The target is a conjugal transfer protein from Gammaproteobacteria.

Target sequence: MNDIDFTLCSVPMLYSRNKSKEYQERIIKKLTVLLAFMKTNDLLKANPFNSDGSLNKEFIIKKSDATADGVEMFKKVIPGWFSYLDKGGNIDNITRLEKGLEKIRKPA

Starting binder sequence: NLEKDKEKAYTLMEKGRAVLEKGKKILSKEKRIAILKYIVRYAKRKGLENMLAYFLGLAYIYNRELFNIVKNA

The two are predicted to dock like this:
């Protein structure tokens, strides 16, 4: 079991089958913004977007699908950004993601 | 019954997340480890590979010490 390729992020699990359409739409927007940021910044080895540009709702990020910096983002930054959003934060405000990545790539 | 196993797996995943995120305020380390080991063993016994991978990912992200303890349960 030491080599299980475990899941860092699962769109279908976060989409949440028991929630309102409005909640599901917010989750899809949140994940679209996050995963576009990660793709643009070379944090993913796989493409979470369909050919039409929409988020693949069945996409699952395994540890092997992320670069080393991508894994560090999930450990150190992304949970805090999700918490910011859960408290009413603006989904289009990616400043926390940008600053977190800058810190990961410029160790003290 | 595969559908009942999937529903129990989802319920256990919610419990596991709560234990990993907030359990240190409520539960002893010993109790947290026991619950998390049960979840890992359940997923392995039922052959729920995707749920096992998901739960281990939650542990990895939220608590590396507990992840290392339970990953080989």
């Amino acid at each position: 079991m030491n080599d299980i390729d475990f899941t860092l992020c699962s769109v279908p699990m976060l989409y949440s089958r028991n929630k309102s359409k409005e909640y599901q739409e917010r989750i899809i927007k949140k994940l679209t913004v996050l995963l576009a940021f990660m793709k643009t910044n070379d944090l993913l080895k796989a493409n979470p977007f369909n050919s039409d540009g929409s988020l693949n709702k069945e996409f699952i990020i395994k540890k092997s699908d992320a670069t080393a910096d991508g894994v560090e983002m999930f450990k150190k930054v992304i949970p805090g950004w999700f918490s910011y959003l859960d408290k009413g934060g603006n989904i289009d405000n990616i400043t926390r993601l940008e600053k977190g990545l800058e810190k990961i790539r410029k160790p003290a | 019954n595969l559908e009942k196993d999937k529903e129990k797996a989802y319920t256990l995943m919610e419990k596991g997340r709560a234990v990993l995120e907030k359990g240190k305020k409520i539960l002893s380390k010993e109790k947290r480890i026991a619950i998390l080991k049960y979840i890992v063993r359940y997923a392995k016994r039922k052959g729920l590979e995707n749920m096992l991978a998901y739960f281990l990912g939650l542990a990895y992200i939220y608590n590396r010490e507990l992840f290392n303890i339970v990953k080989n349960a």

All structures and effects of sequence changes described here are computed predictions, not measurements.

## Mutant 1: Gly57Ile and Phe67Val

The binder's Gly57, in helix 3, grazes target Phe6 and Thr7, while Phe67, in helix 4, rests against target Phe6. What do Gly57Ile and Phe67Val do together?

Result: The mutant is a far poorer predicted binder, so the starting design remains the running best. No reliable bound arrangement emerges. Crowding at 57 or the loss of a ring at 67 could be responsible.

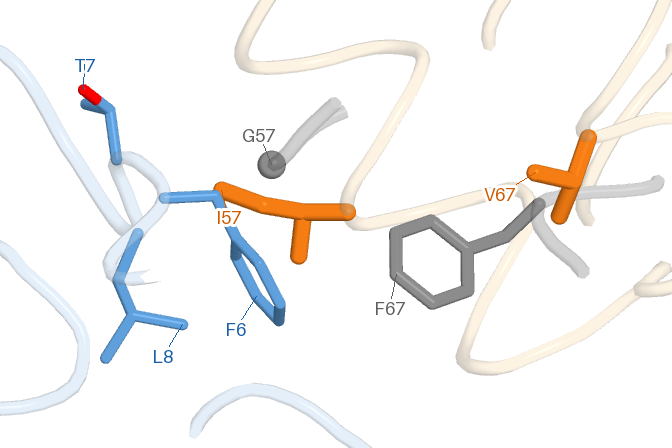
Gly57Ile and Phe67Val near target Phe6, Thr7 and Leu8, with old side chains gray, new ones orange and target residues blue. These views use one predicted model apiece and draw its polar contacts as dashes; only those that persist from model to model count as bonds in the text.

## Mutant 2: Lys44Ile and Leu52Trp

Neither Lys44 in binder helix 2 nor Leu52 in helix 3 consistently touches the target. Do Lys44Ile and Leu52Trp matter?

Result: The pair is strongly disfavored by the calculation, which cannot place the binder with confidence. The original contacts do not explain why.

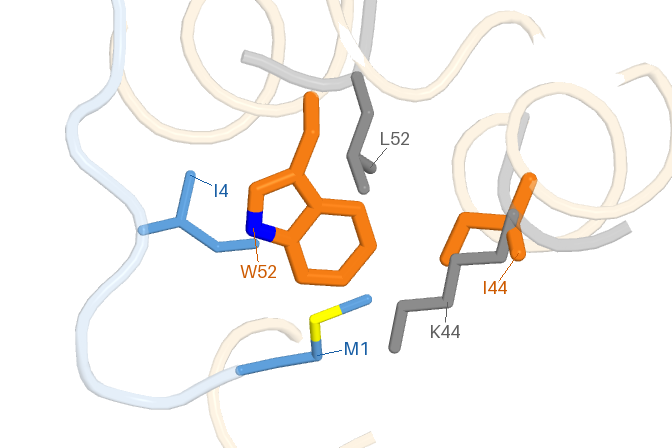
Leu52Trp and Lys44Ile, overlaid on the earlier design's pose, with target Met1 and Ile4.

## Mutant 3: Asn50Glu

Asn50, in binder helix 3, brushes target Lys62. What happens when Asn50Glu adds length and a negative charge?

Result: This is a far better predicted binder and becomes the running best. Glu50 lightly touches target Ile60, and binder Tyr54 loses its packing against target Ser10. These contacts hardly explain the gain, though longer-range attraction to target Lys62 might contribute.

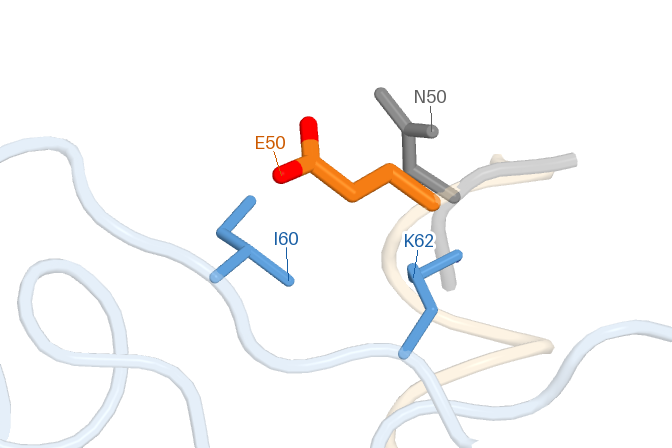
Asn50Glu beside target Ile60 and Lys62.

## Mutant 4: Tyr60Leu

Tyr60, in binder helix 3, lies against target Phe6, Lys63, Val71 and Lys75. How does the smaller, nonaromatic side chain of Tyr60Leu fare?

Result: The edit is predicted to be strongly deleterious. Of those four partners, Leu60 keeps only Lys75, and binder Leu56 loses target Ile4. Binder Glu50 gains a salt bridge to target Lys62 and a hydrogen bond to target Thr7, but these apparently cannot replace the ring's broad coverage.

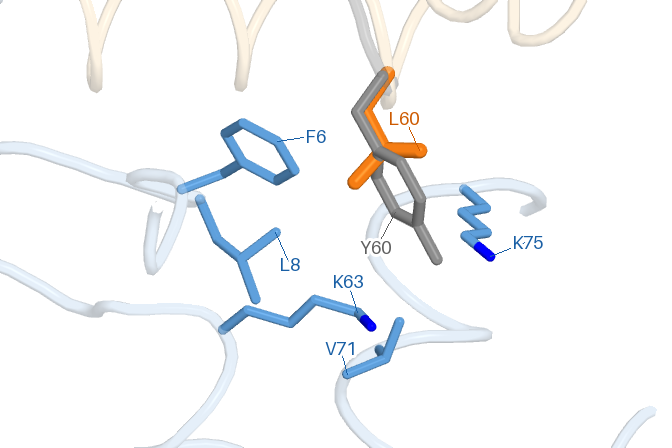
Tyr60Leu among target Phe6, Lys63, Val71 and Lys75.

## Mutant 5: Ala34Ser

Ala34, in binder helix 2, has no regular partner on the target. Does adding a hydroxyl through Ala34Ser change anything?

Result: The edit is predicted to be neutral and is not kept. Serine also stays out of the interface, which probably explains the indifference.

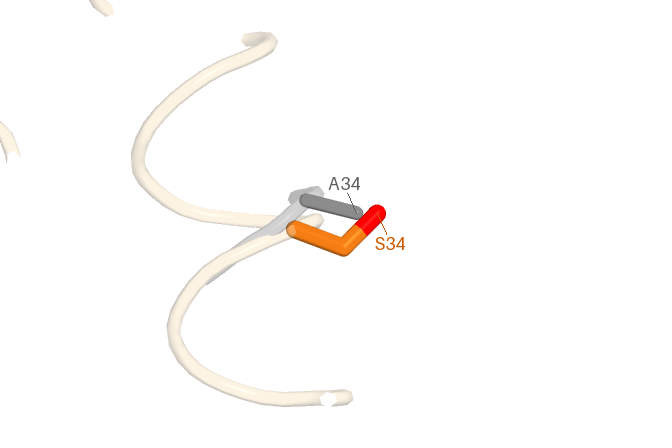
Ala34Ser, with no target residue close enough to show.

## Mutant 6: Leu52Arg and Arg64Glu

Binder Leu52 makes no lasting target contact, while Arg64, in helix 4, sits near the similarly charged target Lys75. What follows from Leu52Arg with Arg64Glu?

Result: The calculation favors the pair, and both edits join the running best. Glu64 forms a salt bridge with target Lys75, binder Tyr54 gains packing against target Thr7 and Ser10, and Arg52 finds no steady partner. Turning repulsion into attraction is a plausible reason, although neither edit is tested alone.

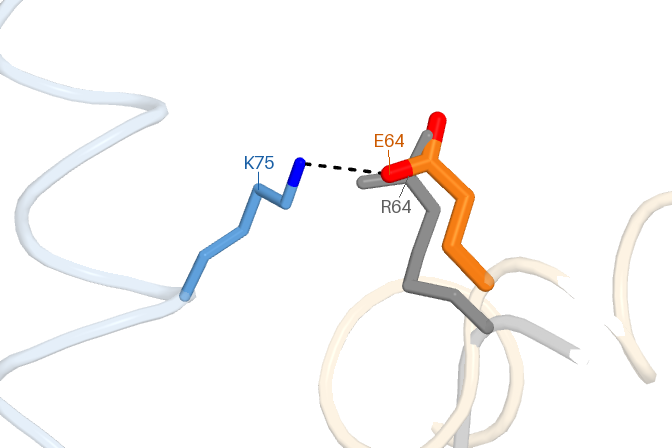
Arg64Glu next to target Lys75.

## Mutant 7: Tyr54Ser

Tyr54, in binder helix 3, covers target Thr7, Ser10 and Met13. What is the effect of removing its ring with Tyr54Ser?

Result: Predicted binding is about the same, and the running best keeps tyrosine. Ser54 retains only target Met13, suggesting that the ring's other contacts add little.

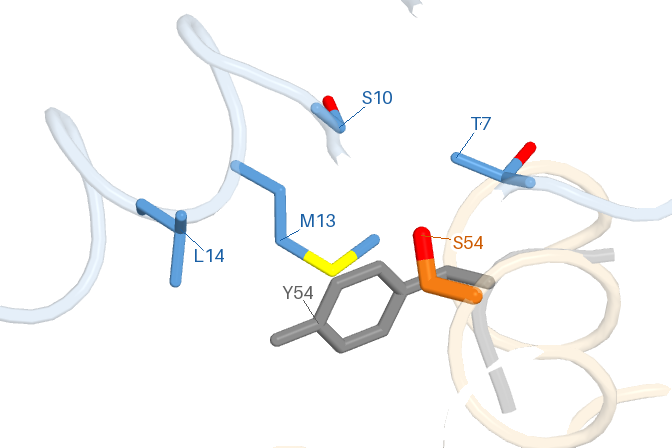
Tyr54Ser with target Thr7, Ser10, Met13 and Leu14.

## Mutant 8: Tyr60Arg

Binder Tyr60 now contacts target Phe6, Val71 and Lys75. How does this patch respond to the long, charged side chain of Tyr60Arg?

Result: The mutant is a much poorer predicted binder, with no dependable docking position. Arginine probably suits neither the two hydrophobic residues nor the positive lysine.

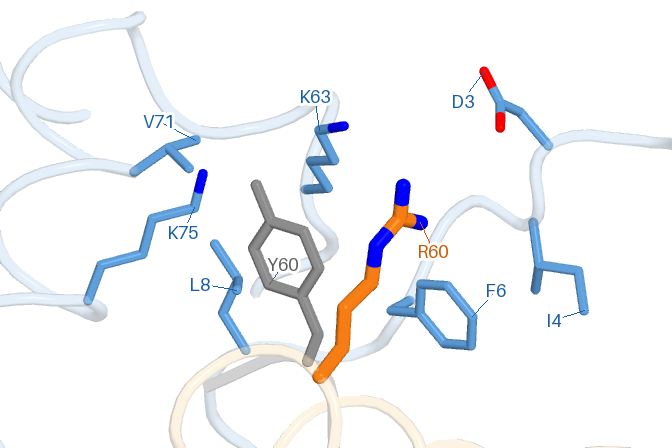
Tyr60Arg amid target residues including Phe6, Val71 and Lys75.

## Mutant 9: Met13Ile and Glu21Arg

In binder helix 1, Met13 and Glu21 both lack persistent target contacts. What comes of Met13Ile and Glu21Arg?

Result: Together they are predicted to be beneficial, and both are carried into the running best. Binder Ile13 just reaches target Met13, and Arg21 skims target Ser83. Such faint contacts neither explain the gain well nor show which edit matters.

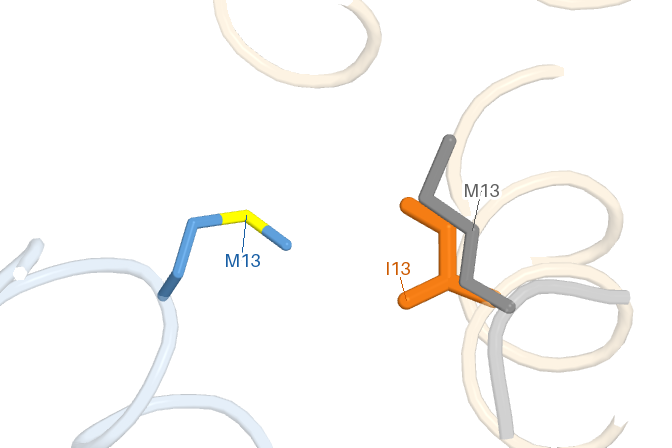
The binder's Met13Ile edit beside the target's own Met13.

## Mutant 10: Glu50His and Ala53Leu

In binder helix 3, Glu50 now leans on target Ile60, and Ala53 shares a backbone-to-backbone hydrogen bond with target Thr7. Do Glu50His and Ala53Leu shift the balance?

Result: The calculation shows no clear preference, so neither is kept. The old contacts persist, while His50 adds target Met13 and Leu53 adds target Phe6. Extra contact does not necessarily improve predicted binding.

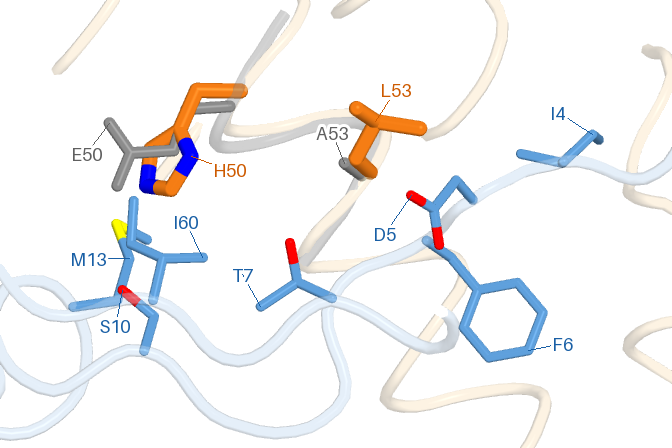
Ala53Leu and Glu50His near target Phe6, Thr7, Met13 and Ile60.

## Mutant 11: Tyr54Ser and Gly57Trp

Binder Tyr54 spans target Thr7, Ser10 and Met13, and Gly57 sits just within reach of target Phe6 and Thr7. What if Tyr54Ser removes one aromatic side chain while Gly57Trp adds another?

Result: This is a poorer predicted binder. Trp57 reaches target Phe6, Leu8, Phe74 and Lys75, but binder Tyr60 loses target Val71 and Lys75. Since Tyr54Ser alone is neutral in mutant 7, tryptophan is the likelier cause, perhaps by competing with Tyr60.

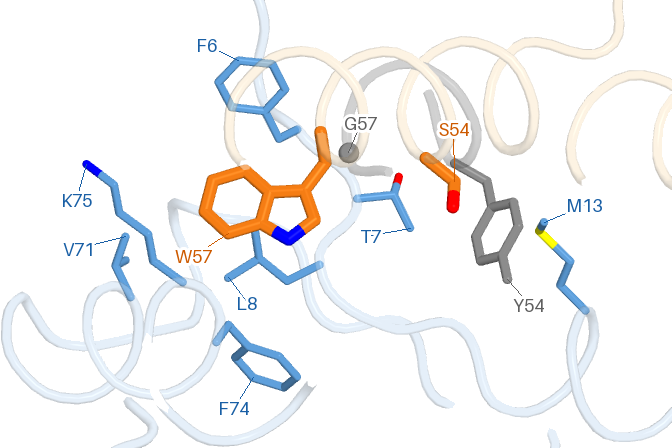
Gly57Trp and Tyr54Ser with target Phe6, Leu8, Met13, Phe74 and Lys75.

## Mutant 12: Ala53Leu and Phe67Tyr

Binder Ala53 hydrogen-bonds to the backbone of target Thr7, and binder Phe67 meets target Phe6. How do Ala53Leu and Phe67Tyr compare with the running best?

Result: The pair is predicted to be neutral and is left behind. Both new side chains contact target Phe6, while binder Tyr54 loses target Thr7. The backbone bond and the ring at 67 survive, which may explain the tolerance.

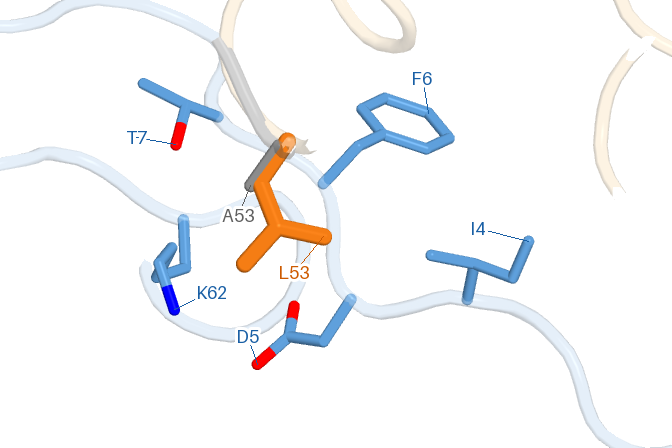
Ala53Leu near target Ile4, Asp5, Phe6 and Thr7.

## Mutant 13: Tyr54Leu and Tyr60Ile

Binder Tyr54 touches target Thr7, Ser10 and Met13, and Tyr60 touches target Phe6, Val71 and Lys75. What happens when Tyr54Leu and Tyr60Ile make both aliphatic?

Result: The calculation strongly disfavors the mutant. Leu54 loses target Ser10, and Ile60 holds only target Phe6. Given the earlier tolerance of serine at 54, reduced coverage at 60 is the more likely cause.

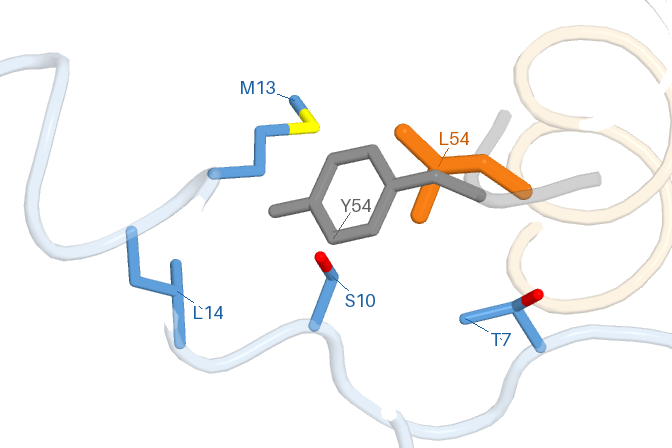
Tyr54Leu with target Thr7, Ser10, Met13 and Leu14.

## Mutant 14: Gly57Ile

Binder Gly57 makes only glancing contact with target Phe6 and Thr7. What does Gly57Ile do on its own?

Result: It is predicted to be highly deleterious, and no convincing complex forms in the model. The branched side chain may block the helix's close approach. This edit could therefore account for mutant 1 without Phe67Val.

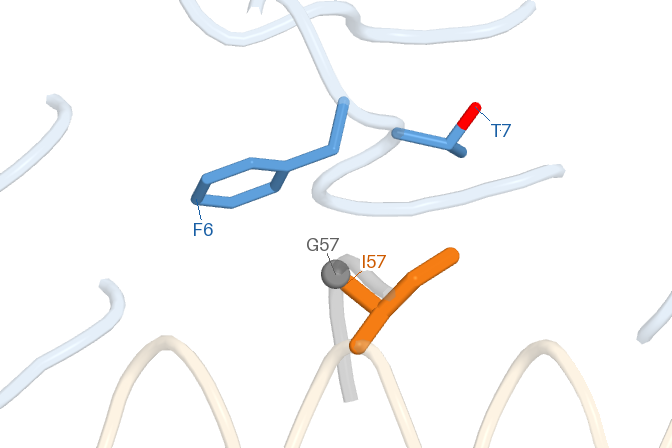
Gly57Ile beside target Phe6 and Thr7.

## Mutant 15: Gly57Ser

Serine is much smaller than isoleucine. How does Gly57Ser fare where the binder's glycine grazes target Phe6 and Thr7?

Result: It too gives a far poorer predicted binder. Ser57 presses against both residues and hydrogen-bonds to the target Thr7 backbone, but the binder shifts and Ala53 loses its own bond there. Even a small side chain seems to disturb the fit.

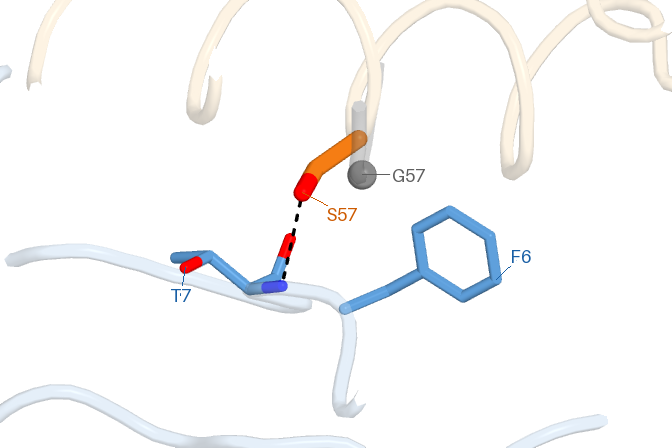
Gly57Ser beside target Phe6 and Thr7.

## Mutant 16: Tyr60Met and Ile61Met

Binder Tyr60 sits against target Phe6, Val71 and Lys75, and its helix 3 neighbor Ile61 against target Leu8 and Phe74. What do the flexible side chains of Tyr60Met and Ile61Met bring?

Result: The pair is heavily disfavored by the calculation. Met60 loses target Val71, and Met61 loses target Leu8. Shape appears to matter as well as hydrophobicity, though the two effects cannot be separated.

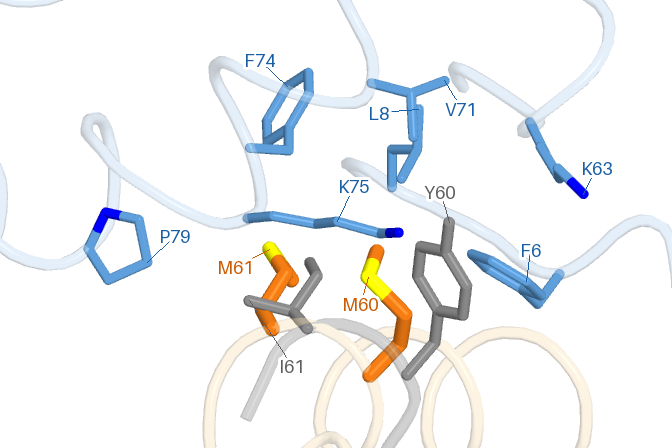
Tyr60Met and Ile61Met among target Phe6, Leu8, Val71, Phe74 and Lys75.

## Mutant 17: Tyr54Ser and Gly57Ser

Binder Tyr54 rests on target Thr7, Ser10 and Met13, a helical turn from where Gly57 brushes target Phe6 and Thr7. How do Tyr54Ser and Gly57Ser combine?

Result: The mutant is a much poorer predicted binder and cannot be reliably positioned. Trimming residue 54 apparently does not offset the loss of glycine.

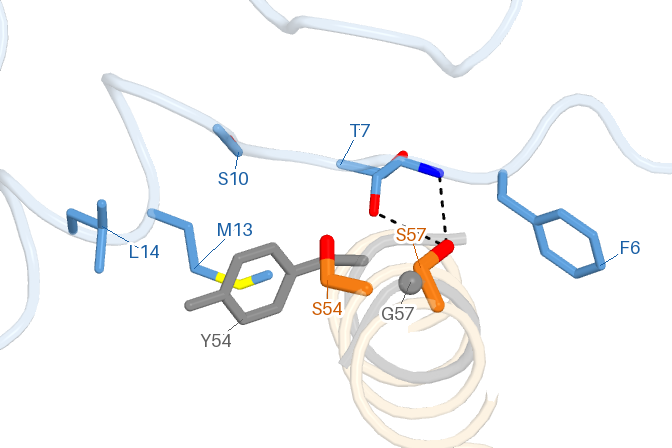
Tyr54Ser and Gly57Ser near target Phe6, Thr7, Ser10 and Met13.

## What the predictions favor

The best design overall is mutant 9, a far better predicted binder than the start. It carries Met13Ile, Glu21Arg, Asn50Glu, Leu52Arg and Arg64Glu.

Final binder sequence: NLEKDKEKAYTLIEKGRAVLRKGKKILSKEKRIAILKYIVRYAKRKGLEEMRAYFLGLAYIYNEELFNIVKNA

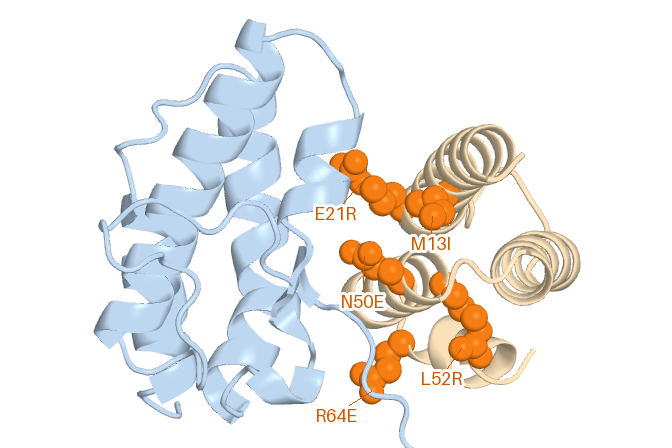
The final complex, with the target pale blue, the binder pale orange and side chains that differ from the start as orange spheres.

Binder helix 3 carries most of the interface. The predictions favor glycine at 57, where the helix passes target Phe6 and Thr7, and tyrosine at 60, spanning target Phe6, Val71 and Lys75. Around these, Leu56, Ile61 and an aromatic residue at 67 cover hydrophobic target residues, while the backbone at 53 bonds to target Thr7. Position 54 is more forgiving than its contacts suggest.

Near the target's lysines, the calculation favors glutamate over asparagine at binder position 50, although histidine is tolerated alongside Leu53. Glu64, facing target Lys75, is favored together with Arg52. In helix 1, Ile13 and Arg21 are likewise supported only as a pair.

The predictions argue against adding a side chain at binder position 57, replacing the ring at 60 with an aliphatic or positive group, combining Ile44 with Trp52, and probably placing positive charge beside target Lys75.